The target was a protein containing a cold-shock domain (CSD), a small β-barrel fold known for binding single-stranded nucleic acids. The site lay mainly on its β-strands, where exposed aromatic side chains were bordered by polar and charged residues.

Target sequence: MSNEQYQGKVKQYNADKGYGFIACPEGEVFFHISDFPADGIEPKRNDRVKFNVVKNGNKFKAVKIERVEDQSAKAKKSKVAAHNQSITSSLLSNFRR

Starting minibinder, 90 residues: SIDRVIRFLERHDLEAARSLRRVRDRLSPDNQARLQAIYERLRREGRAASPRAILKEIGDLGFDVYAENGEEAHDAVMDAARVIIEVYAQ

A model of the two together, with the target as the first chain:
Amino acid sequence: MSNEQYQGKVKQYNADKGYGFIACPEGEVFFHISDFPADGIEPKRNDRVKFNVVKNGNKFKAVKIERVEDQSAKAKKSKVAAHNQSITSSLLSNFRR
Amino acid sequence: SIDRVIRFLERHDLEAARSLRRVRDRLSPDNQARLQAIYERLRREGRAASPRAILKEIGDLGFDVYAENGEEAHDAVMDAARVIIEVYAQ
Repeated sequence: MSNEQYQGKVKQYNADKGYGFIACPEGEVFFHISDFPADGIEPKRNDRVKFNVVKNGNKFKAVKIERVEDQSAKAKKSKVAAHNQSITSSLLSNFRR
Repeated sequence: SIDRVIRFLERHDLEAARSLRRVRDRLSPDNQARLQAIYERLRREGRAASPRAILKEIGDLGFDVYAENGEEAHDAVMDAARVIIEVYAQ
């Protein structure tokens, strides 16, 4: 009963052709870049994702793909780290001038 | 038949044309018609075609070709779609 989301890791992505594969317990799952978020960040090997599947024969396609992180811990740490990195980058740019 | 797509590719990218011709007879009639329809729409509409809708149809066609005919056929179809977009929709 296929309303469940699945999780997996991006195994490979062919940027020239806009497709790739996700590894998960059910096997290899195809994806096309049009089913990835339109946020400008390319899929990378080892990105963790959640998704729904569409089946054709014994093959699966990932749709409604979203990146997965430990949202409670990583969101807090990422916001702090990004803020600190932004401050550091600004100071370094000023010194290099 | 996707022969019109192949003739188009011969004018724009010989390797894509050879690749699609090599796999043509393995593609189902429905999938050949879908690729031809993508070609005709982009030729007619160019940049006026909806980019997200076209890319979604290309991805859906690509997956069906992959599932039915394997990676070589999938790659040939995706190369064809890329060239069509480069010529008509860039």

The starting binder engaged the site through helices 4 and 5. Its Phe63, Tyr66 and His74 covered the target's aromatic patch of Tyr19, Phe21 and Phe30, while its Lys56, Asp60 and Asp79 formed salt bridges with target Asp35, Lys61 and Lys17, respectively. All structures and all effects of sequence changes were inferred from computation, not measured.

## Variant 1: K56R

With K56R in place, the binder was predicted to fall far short of the starting design. Binder Lys56, on helix 4, had paired with target Asp35 while lying near the like-charged target Lys61. Arginine preserved the charge, but the variant could not be placed reliably, leaving the cause unclear.

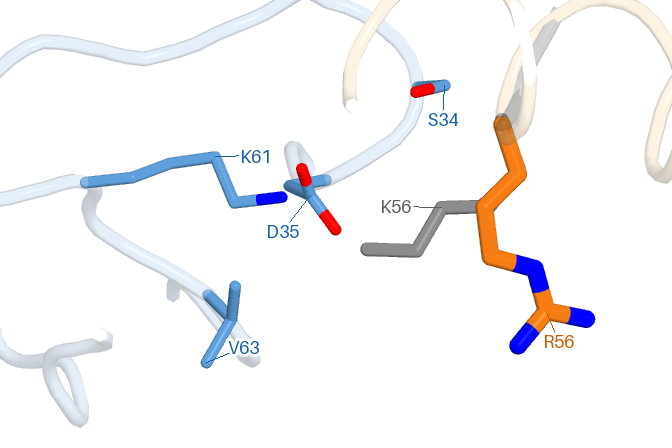
K56R overlaid on the earlier pose, with the old side chain in gray, the new one in orange and target Ser34, Asp35, Lys61 and Val63 in blue. Here and below, any dashes link polar atoms that lie close in one sampled model; the text goes by what most predictions agree on, which may be fewer bonds.

## Variant 2: F8V, D30E, L55Q, R82K

Once the binder acquired F8V, D30E, L55Q and R82K, the complex was predicted to be more stable. Binder positions 8 and 30 made no consistent target contact. Both before and after, binder position 55 grazed target His32 and Ser34, and position 82 grazed target Asp16. The contacts did not explain the gain, and no single substitution could be credited. This variant became the current lead.

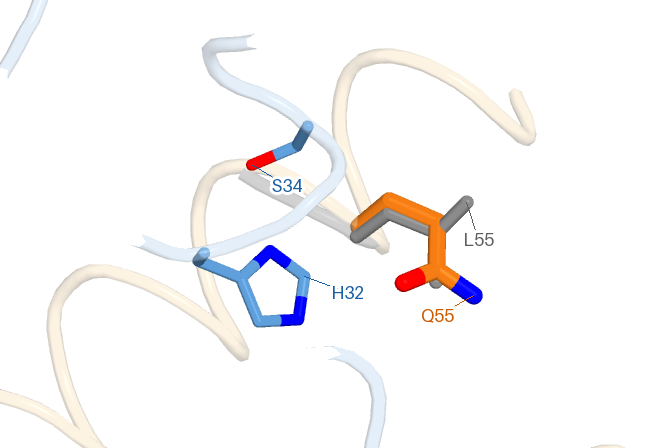
L55Q beside target His32 and Ser34.

## Variant 3: G59S

With G59S, the modelled association deteriorated sharply. Binder Gly59, on helix 4, had lightly touched target Phe30 and His32. Serine added a small polar side chain there, but no dependable complex emerged to show why it fared poorly.

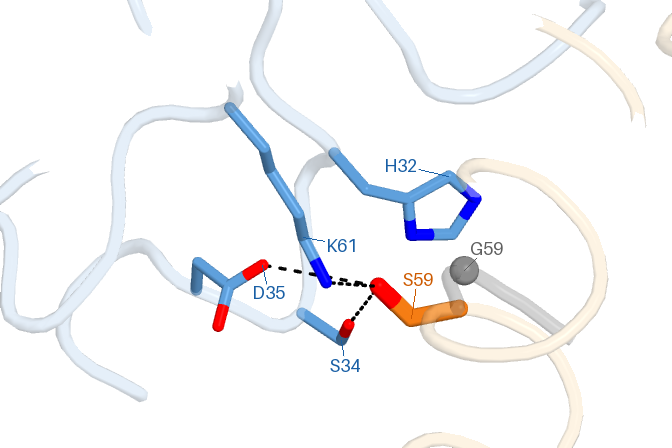
G59S among target His32, Ser34, Asp35 and Lys61.

## Variant 4: G59N

When G59N was introduced, predicted binding weakened greatly. The variant had no well-defined placement on the target. An amide side chain may have been hard to accommodate where glycine had approached target Phe30 and His32.

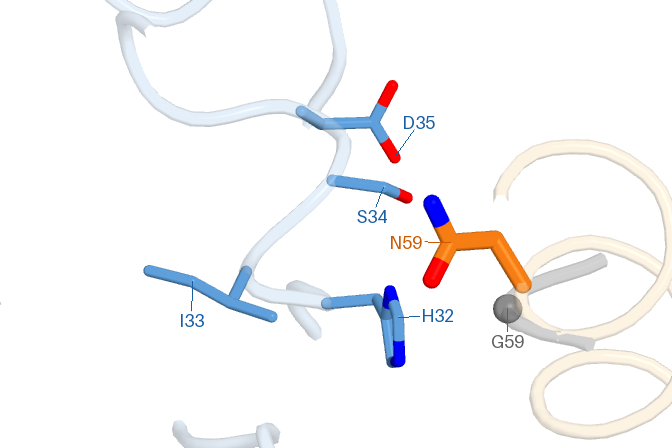
G59N overlaid on the earlier pose, near target His32, Ile33, Ser34 and Asp35.

## Variant 5: R52K

The complex bearing R52K was expected to be much looser than that of the current lead. Binder Arg52, on helix 4, had only brushed target Ala38, and lysine kept its charge, yet the binding mode became uncertain. So marginal a contact did not account for the loss.

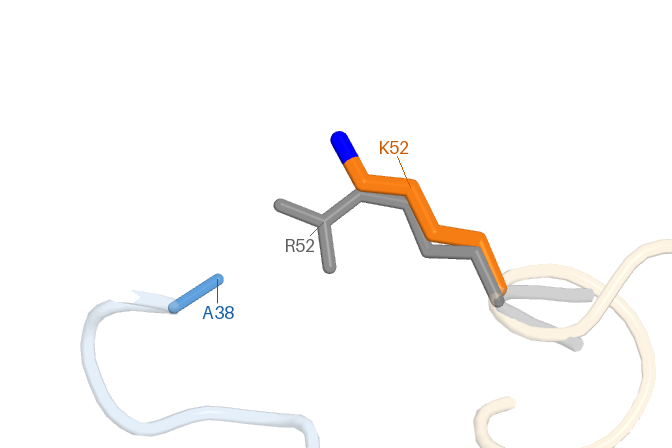
R52K overlaid on the earlier pose, near target Ala38.

## Variant 6: K56R

With K56R, now made in the current lead, computed binding weakened. Binder Arg56 retained the salt bridge to target Asp35 and no longer lay close to target Lys61, so the contacts offered no explanation. Arginine had ranked below lysine in both backgrounds.

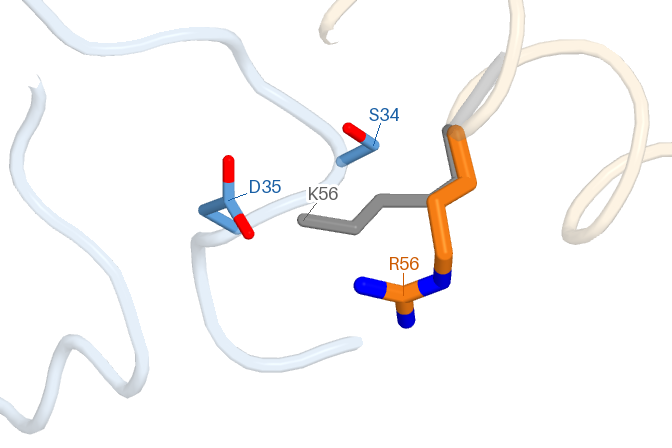
K56R near target Ser34 and Asp35, with the old binder overlaid on the new pose.

## Variant 7: H74M

With H74M in place, the binder was predicted to outbind the current lead by a wide margin. Binder His74, on helix 5, had rested against target Tyr19 and Phe30, whereas methionine also reached Phe21. Its flexible, nonpolar side chain probably fitted the aromatic patch better than the rigid, polar imidazole.

Nearby, binder Asp75 gained a salt bridge to target Lys17, binder Asp79 packed against the same lysine, and binder Met78 met target Tyr19. H74M was carried forward.

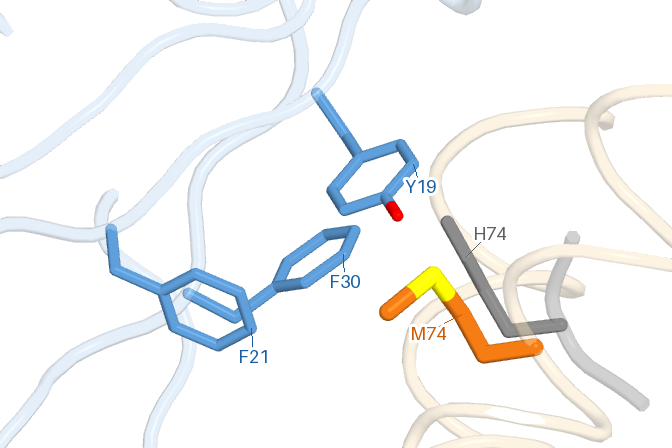
H74M against target Tyr19, Phe21 and Phe30.

## Variant 8: Q55A

Once the binder acquired Q55A, the modelled complex was far less stable. In the current lead, binder Gln55 lay against target His32. With alanine, the binder shifted and this position met target Leu91 instead. The salt bridge from binder Lys56 to target Asp35 disappeared, as did the packing of binder Asp75 and Asp79 against target Lys17. The longer side chain may have helped hold helix 4 in register.

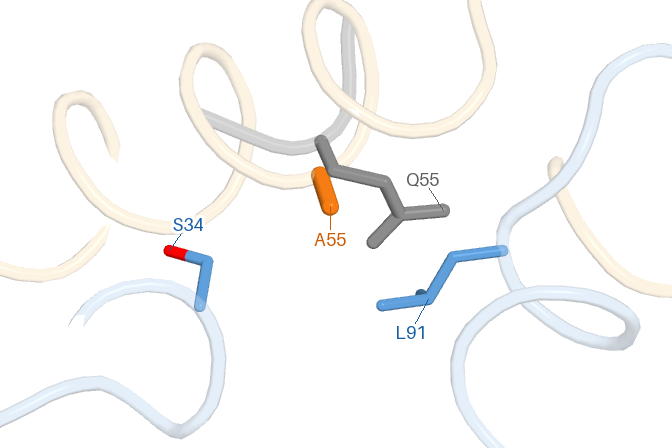
Q55A with target Ser34 and Leu91, the old binder overlaid on the new pose.

## Variant 9: K56T, F63D, M74L, D75F

With K56T, F63D, M74L and D75F, the predicted association deteriorated severely, and no reliable arrangement was found. The substitutions removed the binder's charged partners at positions 56 and 75 for target Asp35 and Lys17, replaced its extensively packed Phe63 with a carboxylate, and put a branched leucine over the aromatic patch. Any of these could have contributed.

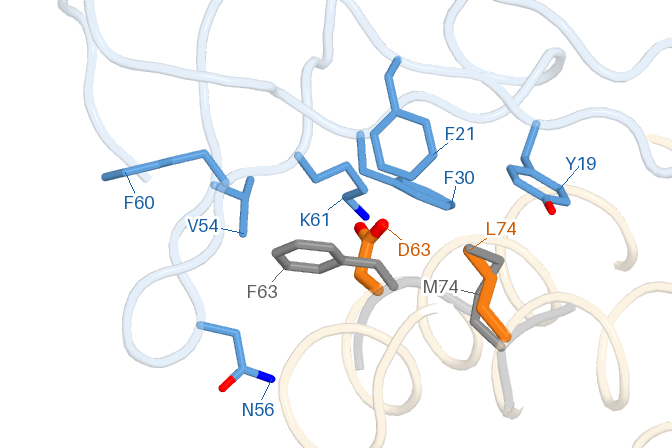
F63D and M74L overlaid on the earlier pose, with target Tyr19, Phe21, Phe30 and Phe60.

## Variant 10: F63Q

When F63Q was introduced, computed binding weakened greatly. Binder Phe63 had nestled among target Phe30, Lys55, Asn56, Lys59, Phe60 and Lys61, but the glutamine variant could not be positioned with confidence. A polar amide was presumably a poor replacement for a broad ring against aromatic groups and the hydrocarbon portions of lysines.

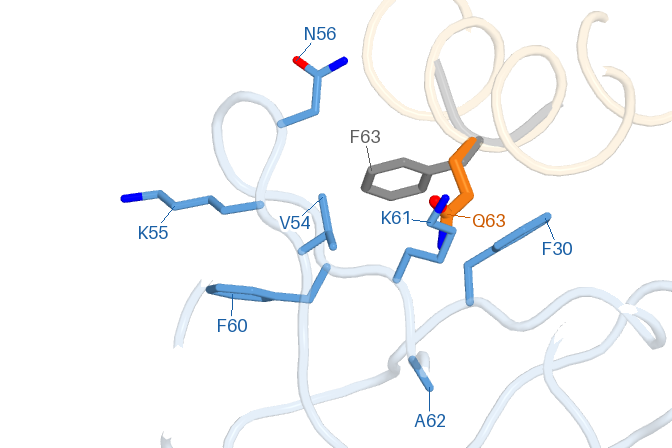
F63Q overlaid on the earlier pose, with target Phe30, Lys55, Asn56, Phe60 and Lys61.

## Variant 11: F63Y

The complex bearing F63Y was expected to be looser than that of the current lead. Tyrosine kept most of the ring's packing and hydrogen-bonded to the backbone of target Asn56 and Lys59, while binder Asp75 gained packing against target Tyr19. However, the ring lost contact with target Lys55, and binder Lys56 lost its salt bridge to target Asp35. The new hydrogen bonds may not have repaid the cost of desolvating and accommodating the hydroxyl.

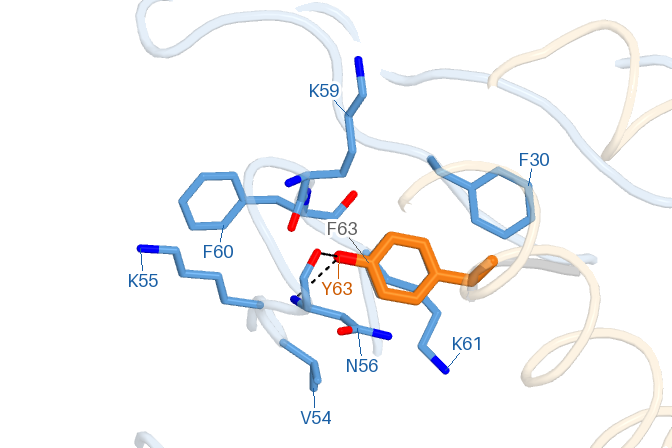
F63Y among target Phe30, Lys55, Asn56, Lys59, Phe60 and Lys61.

## Variant 12: G59S

With G59S, this time alongside binder Met74, predicted binding improved. Where glycine had only skimmed the surface, binder Ser59 packed against target His32 and hydrogen-bonded to target Asp35 and Lys61. Binder Gln55 gained a hydrogen bond to target His32, and binder Phe63 and Asp75 added packing against target Val54 and Tyr19, respectively. Binder Lys56 lost both its salt bridge and its proximity to the like-charged target Lys61.

Only H74M distinguished this sequence from variant 3, which suggested that methionine seated the binder in a way that let the serine hydroxyl reach its partners. This variant became the current lead.

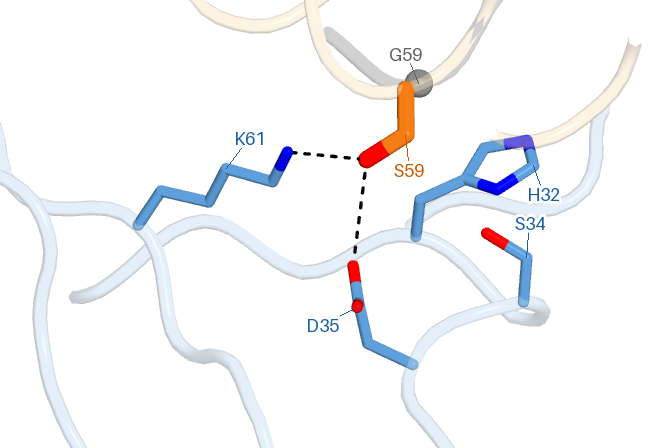
G59S with target His32, Ser34, Asp35 and Lys61.

## Variant 13: D64Q, M78I, D79Q, K82H

With D64Q, M78I, D79Q and K82H in place, the binder was predicted to underperform the current lead. Binder position 64 lost its hydrogen bond to target Asn56, and position 79 still touched target Lys17 but without a salt bridge. Binder Ile78 kept target Tyr19 while exchanging His32 for Lys17 and Phe30. Binder His82 left target Asp16 to pack against Lys17 and hydrogen-bond to its backbone. The lost interactions may have outweighed the new ones, although no substitution was tested alone.

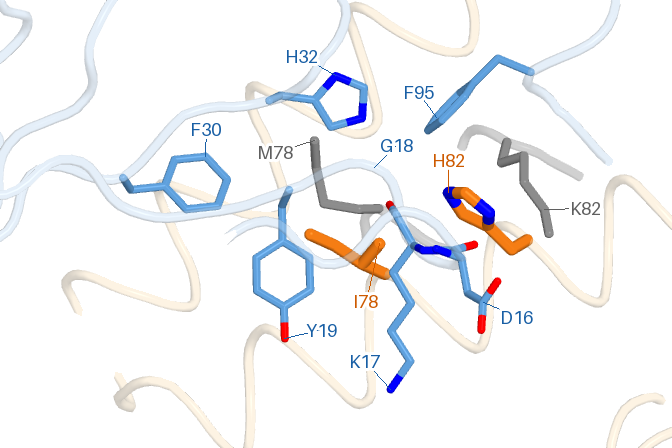
M78I and K82H with target Asp16, Lys17, Tyr19, Phe30 and His32.

## Variant 14: E68D

Once the binder acquired E68D, the complex was computed to be much less stable, and its geometry was uncertain. Binder Glu68, on helix 4, had made only glancing contact with target Asn56. That contact did not explain why shortening the side chain by one methylene cost so much.

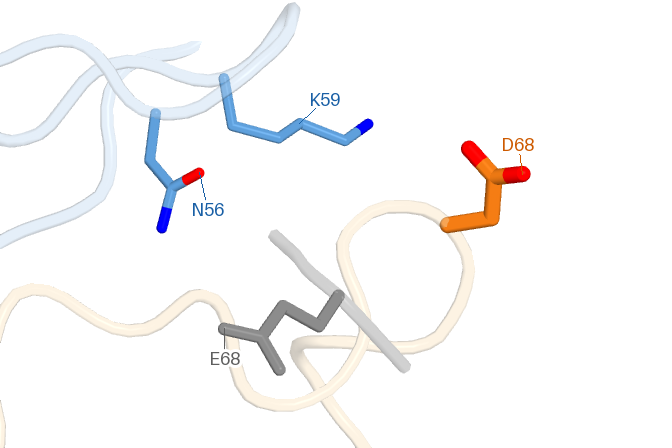
E68D overlaid on the earlier pose, near target Asn56 and Lys59.

## Variant 15: A67V, E71T, K82F, E86K

With A67V, E71T, K82F and E86K, the modelled association deteriorated sharply. Binder Val67 preserved alanine's contacts with target Asn56 and Lys59, but binder Thr71 lost glutamate's packing against target Phe21. Binder position 82 switched from target Asp16 to Lys17, and binder Phe63 lost target Val54 and Lys55.

Near the target's C-terminus, binder Lys86 grazed target Arg97, and binder Pro51 and Ile85 met target Phe95. These peripheral contacts apparently did not compensate for a poorer fit on the strands.

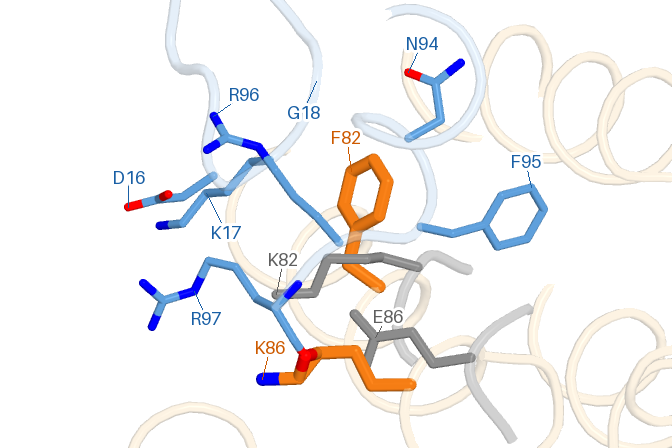
K82F and E86K with target Asp16, Lys17, Phe95 and Arg97.

## Variant 16: F63Y, E71S, M78L, D79S

When F63Y, E71S, M78L and D79S were introduced, predicted binding weakened greatly, with no trustworthy placement of the binder. F63Y had already been unfavorable alone. The other substitutions altered side chains that had packed against target Phe21, Tyr19 and His32 or paired with target Lys17. Reduced support from helix 5 may have compounded the tyrosine's effect.

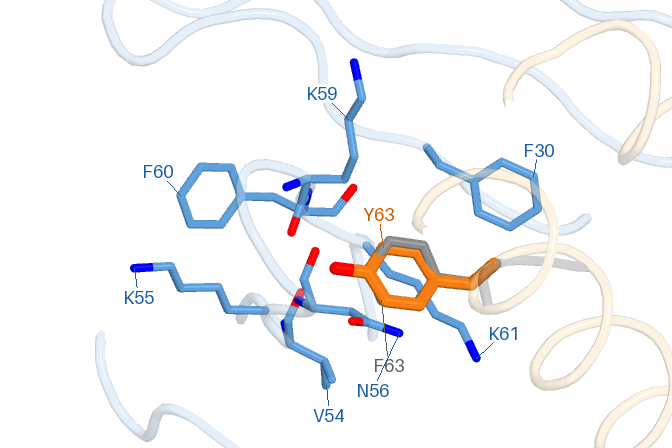
F63Y overlaid on the earlier pose, with target Phe30, Val54, Asn56, Phe60 and Lys61.

## Variant 17: S59W, D64Q, A67Y, D79M

The complex bearing S59W, D64Q, A67Y and D79M was expected to be far looser than that of the current lead, and no clear binding mode emerged. Large rings replaced binder Ser59, beside target His32, and binder Ala67, beside target Asn56 and Lys59, which may have crowded the interface. The carboxylates that had engaged target Asn56 and Lys17 were also removed, so the causes could not be separated.

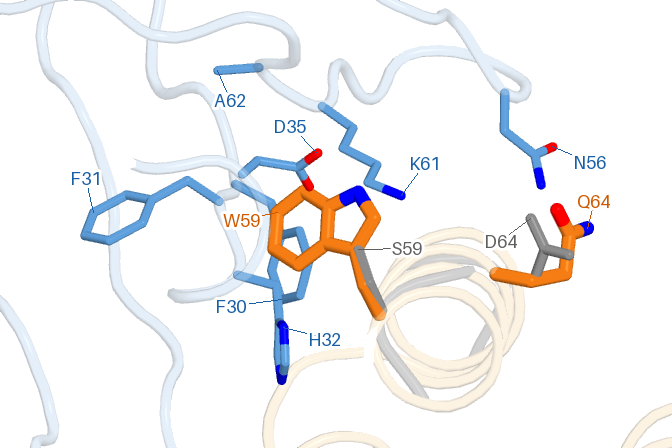
S59W and D64Q overlaid on the earlier pose, with target Phe30, His32, Asp35, Asn56 and Lys61.

## Best design and target preferences

Variant 12 was the best design overall and was predicted to bind far better than the start. It carried F8V, D30E, L55Q, G59S, H74M and R82K.

Final sequence: SIDRVIRVLERHDLEAARSLRRVRDRLSPENQARLQAIYERLRREGRAASPRAIQKEISDLGFDVYAENGEEAMDAVMDAAKVIIEVYAQ

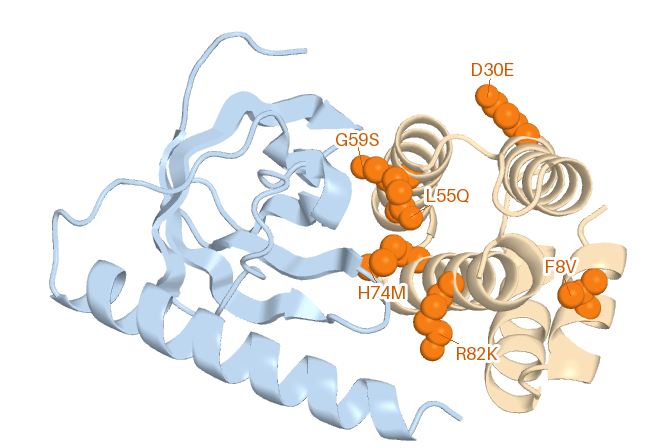
The final complex, with the target in pale blue, the binder in pale orange and side chains that differ from the start as orange spheres.

The predictions favored a largely nonpolar center over the target's aromatic strands. Binder position 63 preferred phenylalanine to tyrosine and especially to glutamine, and methionine at position 74 spanned target Tyr19, Phe21 and Phe30. Binder Tyr66, Ala67 and Met78 extended this packing, although none was varied alone.

Around that center, the favored design placed binder Gln55 and the small hydroxyl side chain of Ser59 against target His32, with the serine also bonding to target Asp35 and Lys61. Serine helped only when binder Met74 was present. Acidic residues lined the rim: binder Asp60 met target Lys61, binder Asp64 met target Asn56, and binder Asp75 and Asp79 met target Lys17.

The predictions disfavored alanine at binder position 55, asparagine at 59 in the one background tested, and combinations that removed rim carboxylates or enlarged small interface residues. Even the charge-preserving substitutions R52K, K56R and E68D lowered predicted binding, so the original residues were preferred at those positions.